# Shaping a minibinder against PemK

The binder covers a patch of neighbouring strands and loops on growth inhibitor PemK from Sphingomonadaceae, including the stretch just before the chain ends. Small and branched hydrophobic residues lie here beside several aspartates and a terminal arginine.

Target sequence: MPPPEPGDVINYIYLFAHEAAAGRDEGVKERPVLVIASDAMGVAVVPITTKGEARSSRSDRIPDPVARAMGLPRAGESHVVVNDVNDFDWRGHDVIDLKTGSFLYGRCPPTYFQKIVRAVQASAALITDRR

Starting minibinder, 94 residues: MSEENPLLATTYYLYNLKTGKLTQKIVLKPATPEERKKLKSGKYKAEASVTPDGKFIVNSQEVVLTSEEELKKVKEEAEARLKFYKKIYDPKNQ

A model of the two together, with the target as the first chain:
Amino acid sequence: MPPPEPGDVINYIYLFAHEAAAGRDEGVKERPVLVIASDAMGVAVVPITTKGEARSSRSDRIPDPVARAMGLPRAGESHVVVNDVNDFDWRGHDVIDLKTGSFLYGRCPPTYFQKIVRAVQASAALITDRR
Amino acid sequence: MSEENPLLATTYYLYNLKTGKLTQKIVLKPATPEERKKLKSGKYKAEASVTPDGKFIVNSQEVVLTSEEELKKVKEEAEARLKFYKKIYDPKNQ
Repeated sequence: MPPPEPGDVINYIYLFAHEAAAGRDEGVKERPVLVIASDAMGVAVVPITTKGEARSSRSDRIPDPVARAMGLPRAGESHVVVNDVNDFDWRGHDVIDLKTGSFLYGRCPPTYFQKIVRAVQASAALITDRR
Repeated sequence: MSEENPLLATTYYLYNLKTGKLTQKIVLKPATPEERKKLKSGKYKAEASVTPDGKFIVNSQEVVLTSEEELKKVKEEAEARLKFYKKIYDPKNQ
């Protein structure tokens, strides 16, 4: 399988920076994540969370039509966290296939993707190296 | 550097929170026996943190080197990783 492209939404066991700082070396569960960069050095992703999980972090609520285009199971409850990034070598152990046999949820519409990329850059996000 | 006299290379990526500039620095020093043993187990990773003065986000990676060829590879990978991190941090690359 080729690596994902920026804008792809994939299934990934994400580790938040505060969890890593507390001594964890593995994510808690698989979740949708948005690929914001991908090249020979790796893949960088930001996590998609539910409304309750996003309350204490810097996040952007995903408009319902965008969430549906992204393939998210909980349109209307989904947020992108923009101040937290994981990077990893493709493919690695934390990319998990969905029941469809693919790791891909869907693809972020370009206009919303650009909004998120700009928000990540503005947030001075912490990058957790999962290699 | 050699198998008998290995070096520890630490590559730092420094994101300046005031200026928005991302820079890199590679520091070389003799590897301690503990560092050589620990890194040979193949279990290490970079950590991200904010400096105590609040001015930088720091990411770093360590590797033990035994040859000039390995140092050349570290420098090449550091340049590529800097470009990758700029896609995340530096709006000027939009």

All structures and outcomes below are computed predictions, and none has been measured in an experiment. Each candidate makes one or more swaps in the running best. Target residues are labelled as such, and all others belong to the binder.

## R81P

Q: Arg81, in the second helix, forms a salt bridge with target Asp129 and rests against target Met41 and Arg131. What happens with proline here?

A: The candidate ranks far lower, with no reliable placement on the target, and is dropped. Proline removes the positive charge and probably also disturbs the helix.

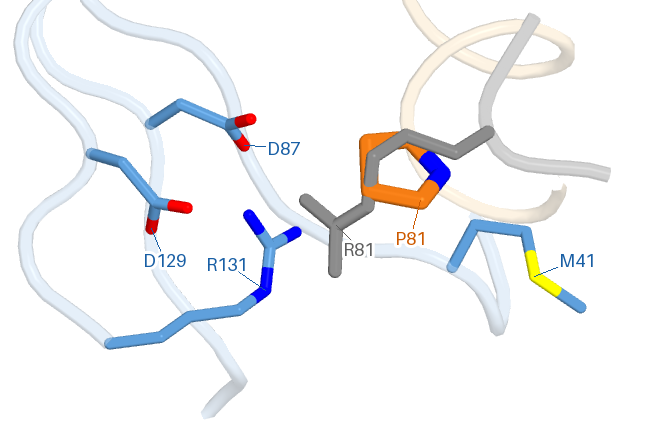
R81P beside target Met41, Asp87, Asp129 and Arg131, with the old side chain gray, the new one orange and target residues blue. Only one of the repeated predictions is pictured each time, with dashes for its possible hydrogen bonds; the description keeps to bonds found in a majority of the models.

## A46S

Q: Ala46, on the third strand, lies against target Asp129. What does adding a hydroxyl do?

A: It ranks higher and becomes the running best. Ser46 keeps the contact and adds a hydrogen bond to target Asp129, although Tyr85 loses one to target Asp87. The likely gain is giving the carboxylate a donor, which a methyl group cannot supply.

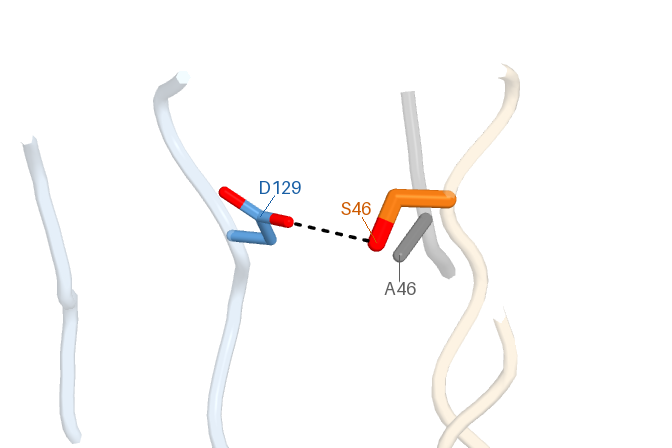
A46S beside target Asp129.

## S46V, A48K and Y85R

Q: Ser46 bonds to target Asp129, Ala48 grazes target Leu126 and Ile127, and Tyr85 leans on that isoleucine. How do valine, lysine and arginine fare in their places?

A: They rank much lower, no convincing complex emerges, and the running best stands. Losing the serine's bond and putting charges beside hydrophobic side chains could both contribute.

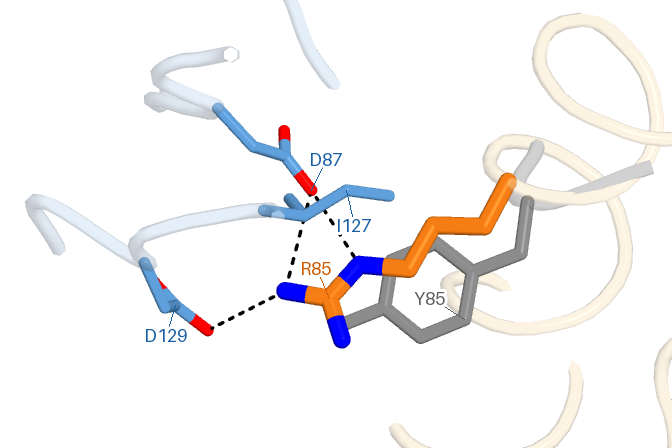
Y85R with target Asp87, Ile127 and Asp129.

## S46L, I57V and R81A

Q: Ser46 and Arg81 both engage target Asp129, while Ile57, on the fourth strand, touches target Ala124. What follows from Leu46, Val57 and Ala81?

A: This candidate ranks far lower and is discarded, its position on the target uncertain. Neither leucine nor alanine has a side chain that can bond to a carboxylate, so target Asp129 plausibly loses two partners at once.

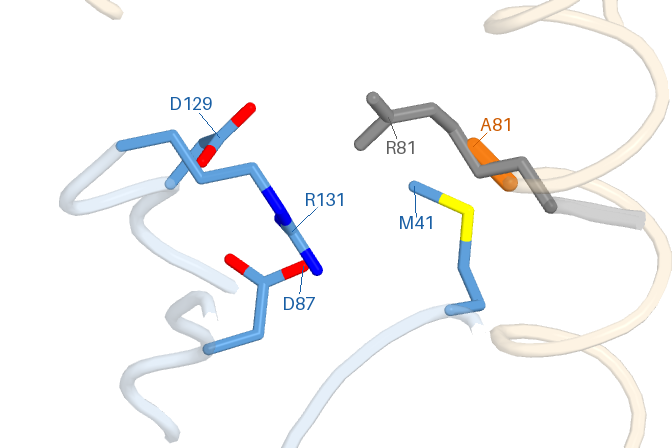
R81A near target Met41, Asp87, Asp129 and Arg131.

## S49P and Y89F

Q: Ser49 brushes target Leu126. Tyr89 lies on target Ile127 and hydrogen-bonds to the backbone of target Ala125. What if they become proline and phenylalanine?

A: The pair ranks lower and is not kept. Phe89 still meets target Ile127 but lacks the bonding hydroxyl, and Pro49 has no lasting contact. Val58 gains a backbone bond to target Ile127, while Ser46 loses target Asp129. Either the missing hydroxyl or a strand distorted by proline could be responsible.

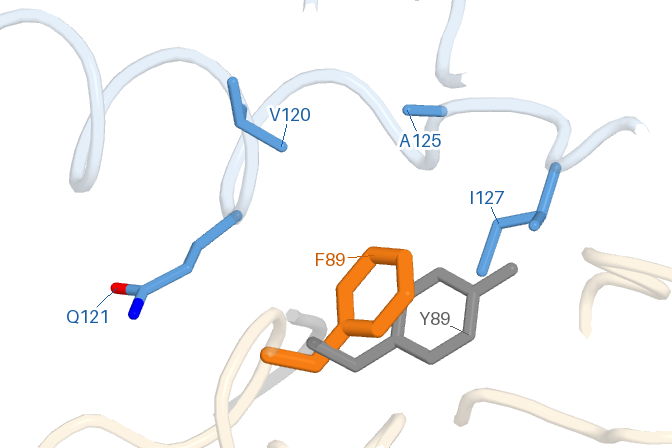
Y89F among target Val120, Gln121, Ala125 and Ile127.

## K87F

Q: Lys87, in the second helix, makes a salt bridge with target Asp39. How does an aromatic ring compare?

A: Phenylalanine ranks far lower and yields no trustworthy pose, so lysine stays. This acidic target loop probably suits a flexible, positive side chain better than a bulky nonpolar one.

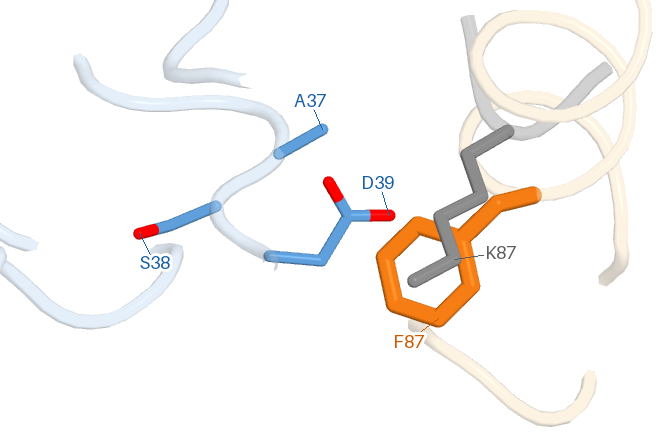
K87F beside target Ala37, Ser38 and Asp39.

## A48F and Y89H

Q: Ala48 only just reaches target Leu126 and Ile127, while Tyr89 contacts target Ala125 and Ile127. What comes of Phe48 with His89?

A: The result ranks much lower, cannot be placed with confidence and is set aside. Phenylalanine may crowd the target strand, and histidine may be too short to make tyrosine's hydrogen bond.

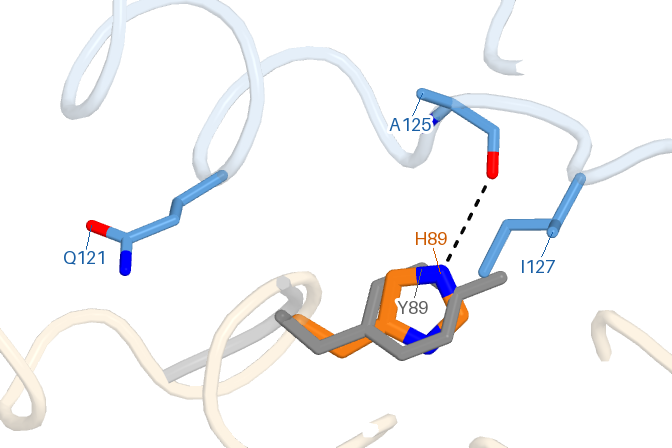
Y89H with target Gln121, Ala125 and Ile127.

## E47K, Q61R and F84L

Q: Glu47 has no regular target partner, and Gln61 skims target Asp129. Phe84 spreads over target Ala37, Asp39, Met41 through Ala44, and Asp87. Where do Lys47, Arg61 and Leu84 leave the design?

A: It ranks higher, and all three swaps carry forward. Leu84 sits on target Ala37, Ser38 and Gly42, Arg61 meets target Arg131 despite their like charges, and Lys47 makes no steady contact. Tyr85 regains its bond to target Asp87, while Lys87 loses its salt bridge. Leucine may let the helix settle more comfortably, but no single swap can take the credit.

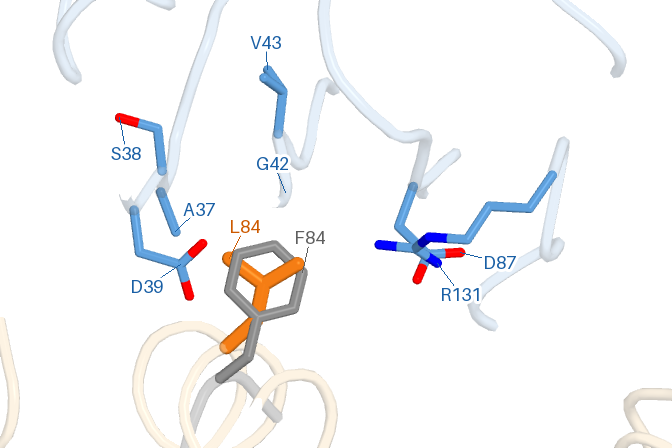
F84L against target Ala37, Ser38, Asp39, Gly42 and Asp87.

## R81K, K87L and I88T

Q: Arg81 now pairs with target Asp87, Lys87 bonds to the backbone of target Ser38, and Ile88 nestles among target Ile36, Ala44 and Ile127. What do lysine, leucine and threonine do there?

A: They rank far lower, with no dependable pose, and are dropped. Threonine probably covers the hydrophobic patch poorly, leucine cannot make the side-chain hydrogen bond, and lysine keeps arginine's charge without its reach.

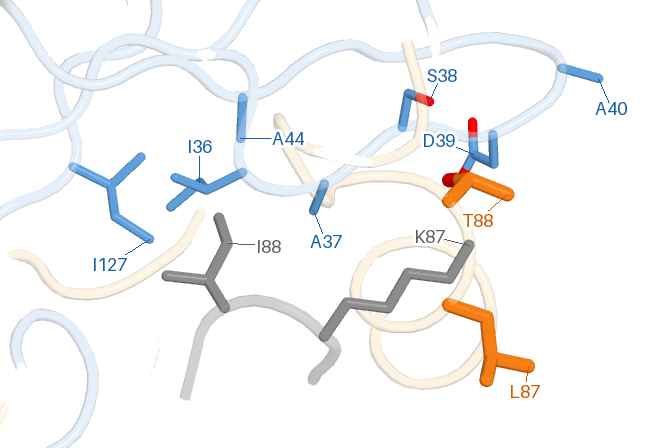
I88T and K87L laid onto the earlier design's pose, near target Ile36, Ser38, Ala44 and Ile127.

## D90E

Q: Asp90, in the loop after the second helix, lightly touches target Gln121. What difference does a longer acid make?

A: The candidate ranks about level, and the running best is unchanged. Glu90 finds no steady partner, which suggests that the original contact matters little.

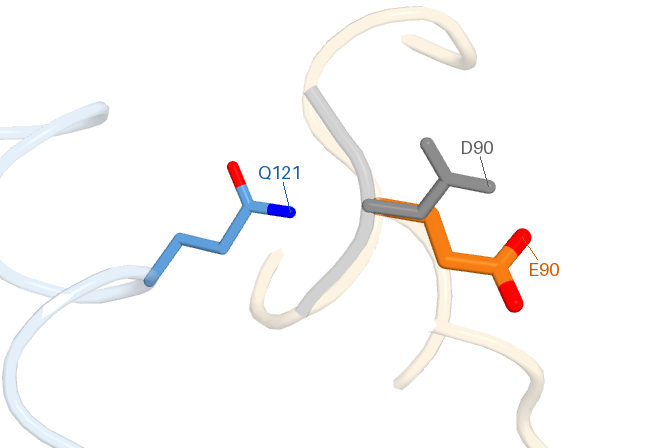
D90E near target Gln121.

## L84H and Q94K

Q: Leu84 rests on target Ala37, Ser38 and Gly42, and the terminal Gln94 grazes target Ile36 and Val117. How do histidine and lysine compare?

A: They rank much lower and are not retained. His84 hydrogen-bonds to target Asp39 and Asp87, while Lys94 holds no contact. Arg81 loses its salt bridge to target Asp87, so histidine may be competing for that acid. New hydrogen bonds need not improve an interface.

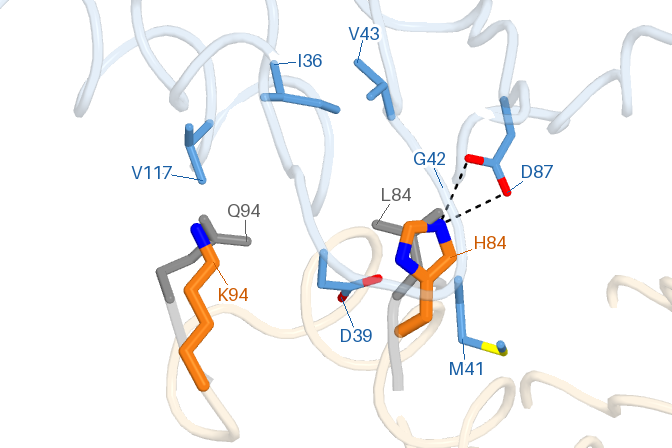
L84H and Q94K with target Ile36, Asp39, Gly42, Asp87 and Val117.

## R81L and P91M

Q: Arg81 pairs with target Asp87 and lies along target Arg131, while Pro91 touches target Gln121 from a loop. What about leucine and methionine?

A: This pair ranks far lower and is left behind. Both new side chains hardly reach the target. Although Lys87 recovers its salt bridge to target Asp39, losing the one at position 81 is a likely cost, perhaps along with a looser loop.

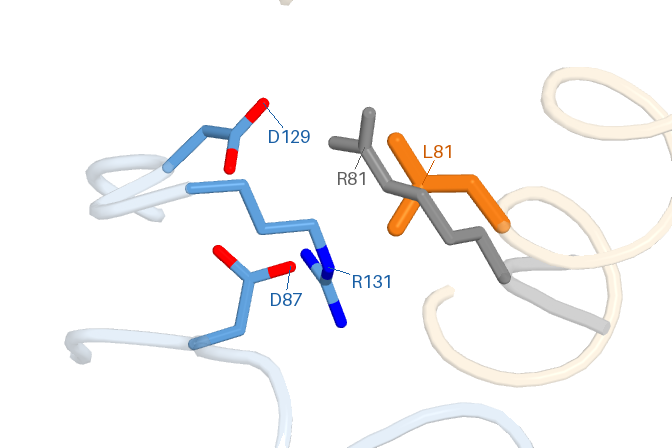
R81L beside target Asp87, Asp129 and Arg131.

## R61P

Q: Arg61, on the fourth strand, lies against the like-charged target Arg131. What does proline change?

A: It ranks lower, so arginine remains. The binder shifts, leaving Pro61 just within reach of target Asp129. Asn59 pairs backbone to backbone with target Ile127, but Ser46 loses target Asp129 and Ile57 loses target Ala124. Proline, which lacks a backbone NH, probably alters how the strand lies.

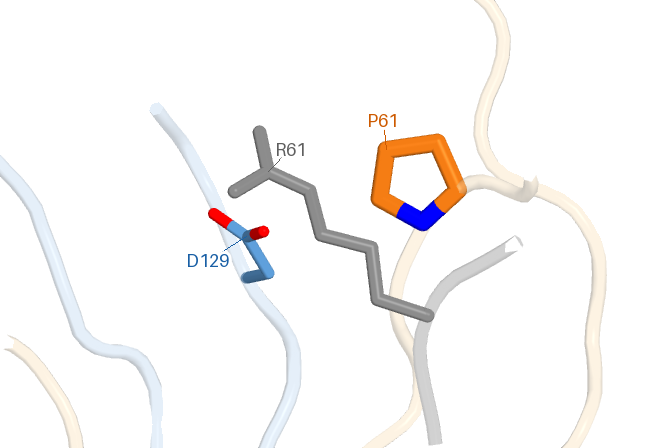
R61P near target Asp129, with the old binder laid onto the new pose.

## L65V and E77A

Q: Leu65, on the fourth strand, has no lasting target contact, and Glu77, in the second helix, brushes target Arg131. What happens when both get smaller?

A: The candidate ranks higher and takes over as the running best. Neither new residue steadily touches the target, but Arg81 gains contact with target Asp129, and Arg61's charge is no longer close to that of target Arg131. Removing Glu77 might free the arginines to pair with the target, though the contacts do not settle the cause.

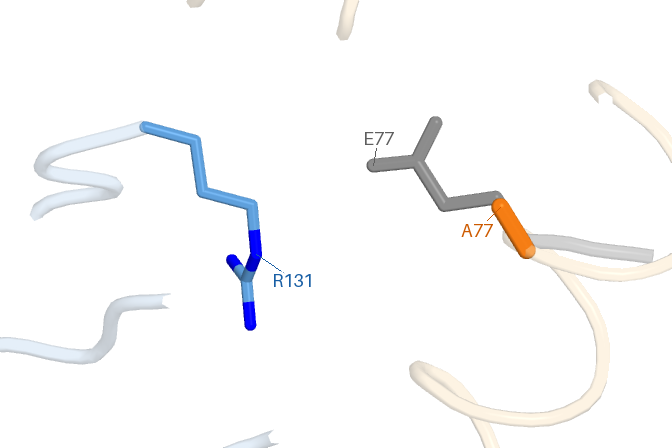
E77A near target Arg131.

## L84P, Y85T and N93Q

Q: Leu84 covers target Ala37, Ser38 and Gly42, Tyr85 bonds to target Asp87 and touches target Ile127, and Asn93 has no regular partner. How do Pro84, Thr85 and Gln93 fare?

A: They rank lower and are dropped. The binder docks differently, with Thr85 on target Asp39 and Ala40, Gln93 on target Ser102, and Pro84 without steady contact. A proline within the helix and the loss of tyrosine's ring probably undo the original binding face.

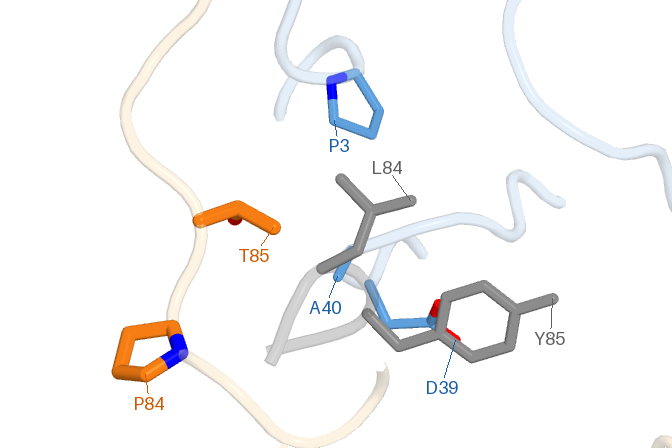
Y85T and L84P near target Pro3, Asp39 and Ala40, with the old binder laid onto the new pose.

## N59R, R61Q and L84F

Q: Asn59 bonds to the backbone of target Ile127, Arg61 now pairs with target Asp129, and Leu84 sits by target Gly42. What if arginine enters at 59 while 61 and 84 revert to their starting residues?

A: The combination ranks far lower, and the running best holds. Arg59 takes over the salt bridge, Gln61 disengages, and Phe84 touches a wider area. However, Ser46 and Arg81 lose their close fit against target Asp129, and Ile57 leaves target Ala124, suggesting a poorer fit overall.

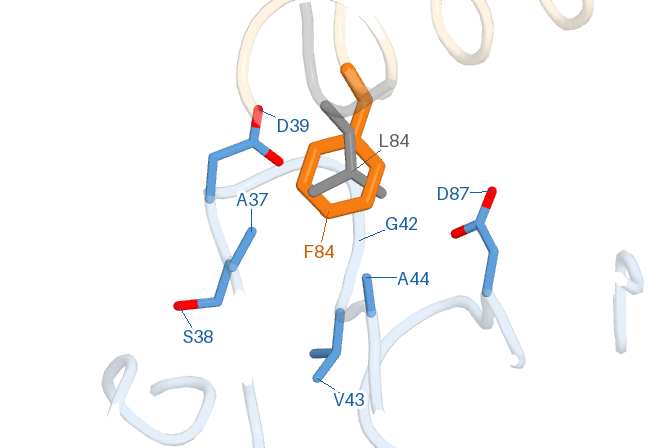
L84F against target Ala37 to Asp39, Gly42 to Ala44, and Asp87.

## Y15K and D90E

Q: Tyr15, on the first strand, has no persistent target contact at this stage, and Asp90 skims target Gln121. What do lysine and glutamate bring?

A: The candidate ranks much lower and is discarded. Lys15 bonds to the backbone of target Gln121, Glu90 has no steady partner, and Phe56 and Val58 gain contacts as Ser46 and Ile57 lose theirs. Since D90E alone makes little difference in an earlier design, Y15K is the likelier cause, perhaps by changing how the sheet sits.

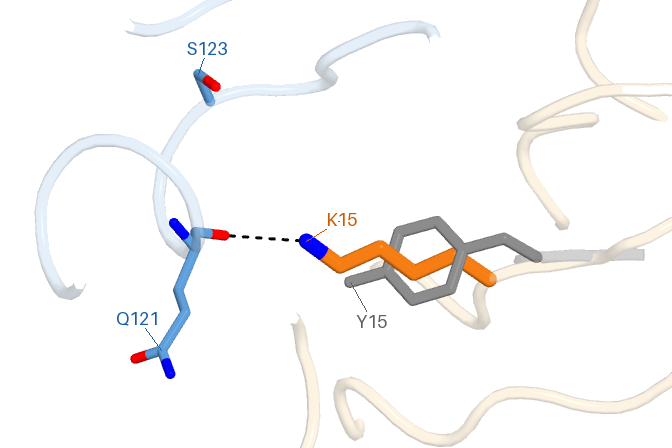
Y15K beside target Gln121 and Ser123.

## S49W and R81N

Q: Ser49 grazes target Leu126, and Arg81 forms salt bridges with both target Asp87 and Asp129. How do tryptophan and asparagine do?

A: They rank far lower, and neither is kept. Trp49 still scarcely meets target Leu126, and Asn81 hydrogen-bonds to target Arg131. That neutral bond probably cannot replace the lost charge pairing.

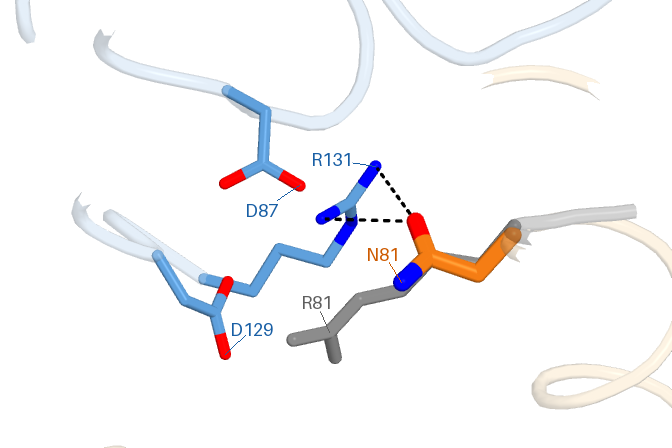
R81N with target Asp87, Asp129 and Arg131.

## The design with A46S, E47K, Q61R, L65V, E77A and F84L

The overall best is the candidate that adds L65V and E77A to the swaps already kept. It ranks far higher than the start, and its interface is predicted with confidence.

Final sequence: MSEENPLLATTYYLYNLKTGKLTQKIVLKPATPEERKKLKSGKYKSKASVTPDGKFIVNSREVVVTSEEELKKVKEAAEARLKLYKKIYDPKNQ

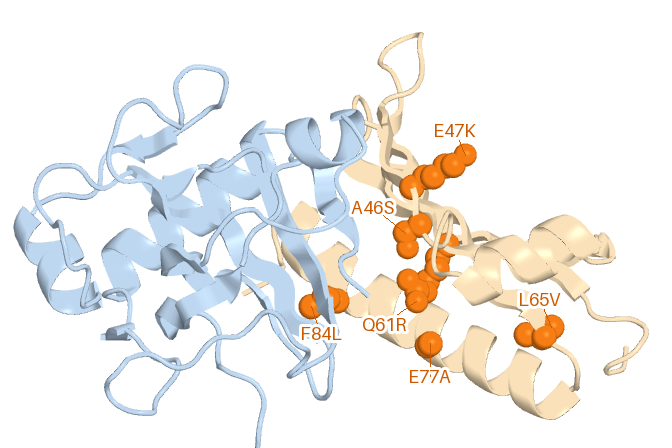
The whole final complex, with the target pale blue, the binder pale orange and side chains that differ from the start as orange spheres.

For this target, the predictions favor positive charges and hydrogen-bond donors facing its aspartates. Arg81 spans target Asp87 and Asp129, Ser46 and Arg61 also engage target Asp129, and Tyr85 bonds to target Asp87.

On the nonpolar surface they favor aliphatic side chains: Leu84 over target Ala37 and Gly42, Ile88 among target Ile36, Ala44 and Ile127, and Ile57 on target Ala124. Around these, the polar Asn59, Lys87 and Tyr89 bond to the backbone of target Ile127, Ser38 and Ala125, respectively.

The predictions disfavor proline in the contacting helix and strands, replacing Arg81, hydrophobic residues at 46 or 87, and large ones at 48. Many of these swaps come only in combination, so their individual costs remain inferences.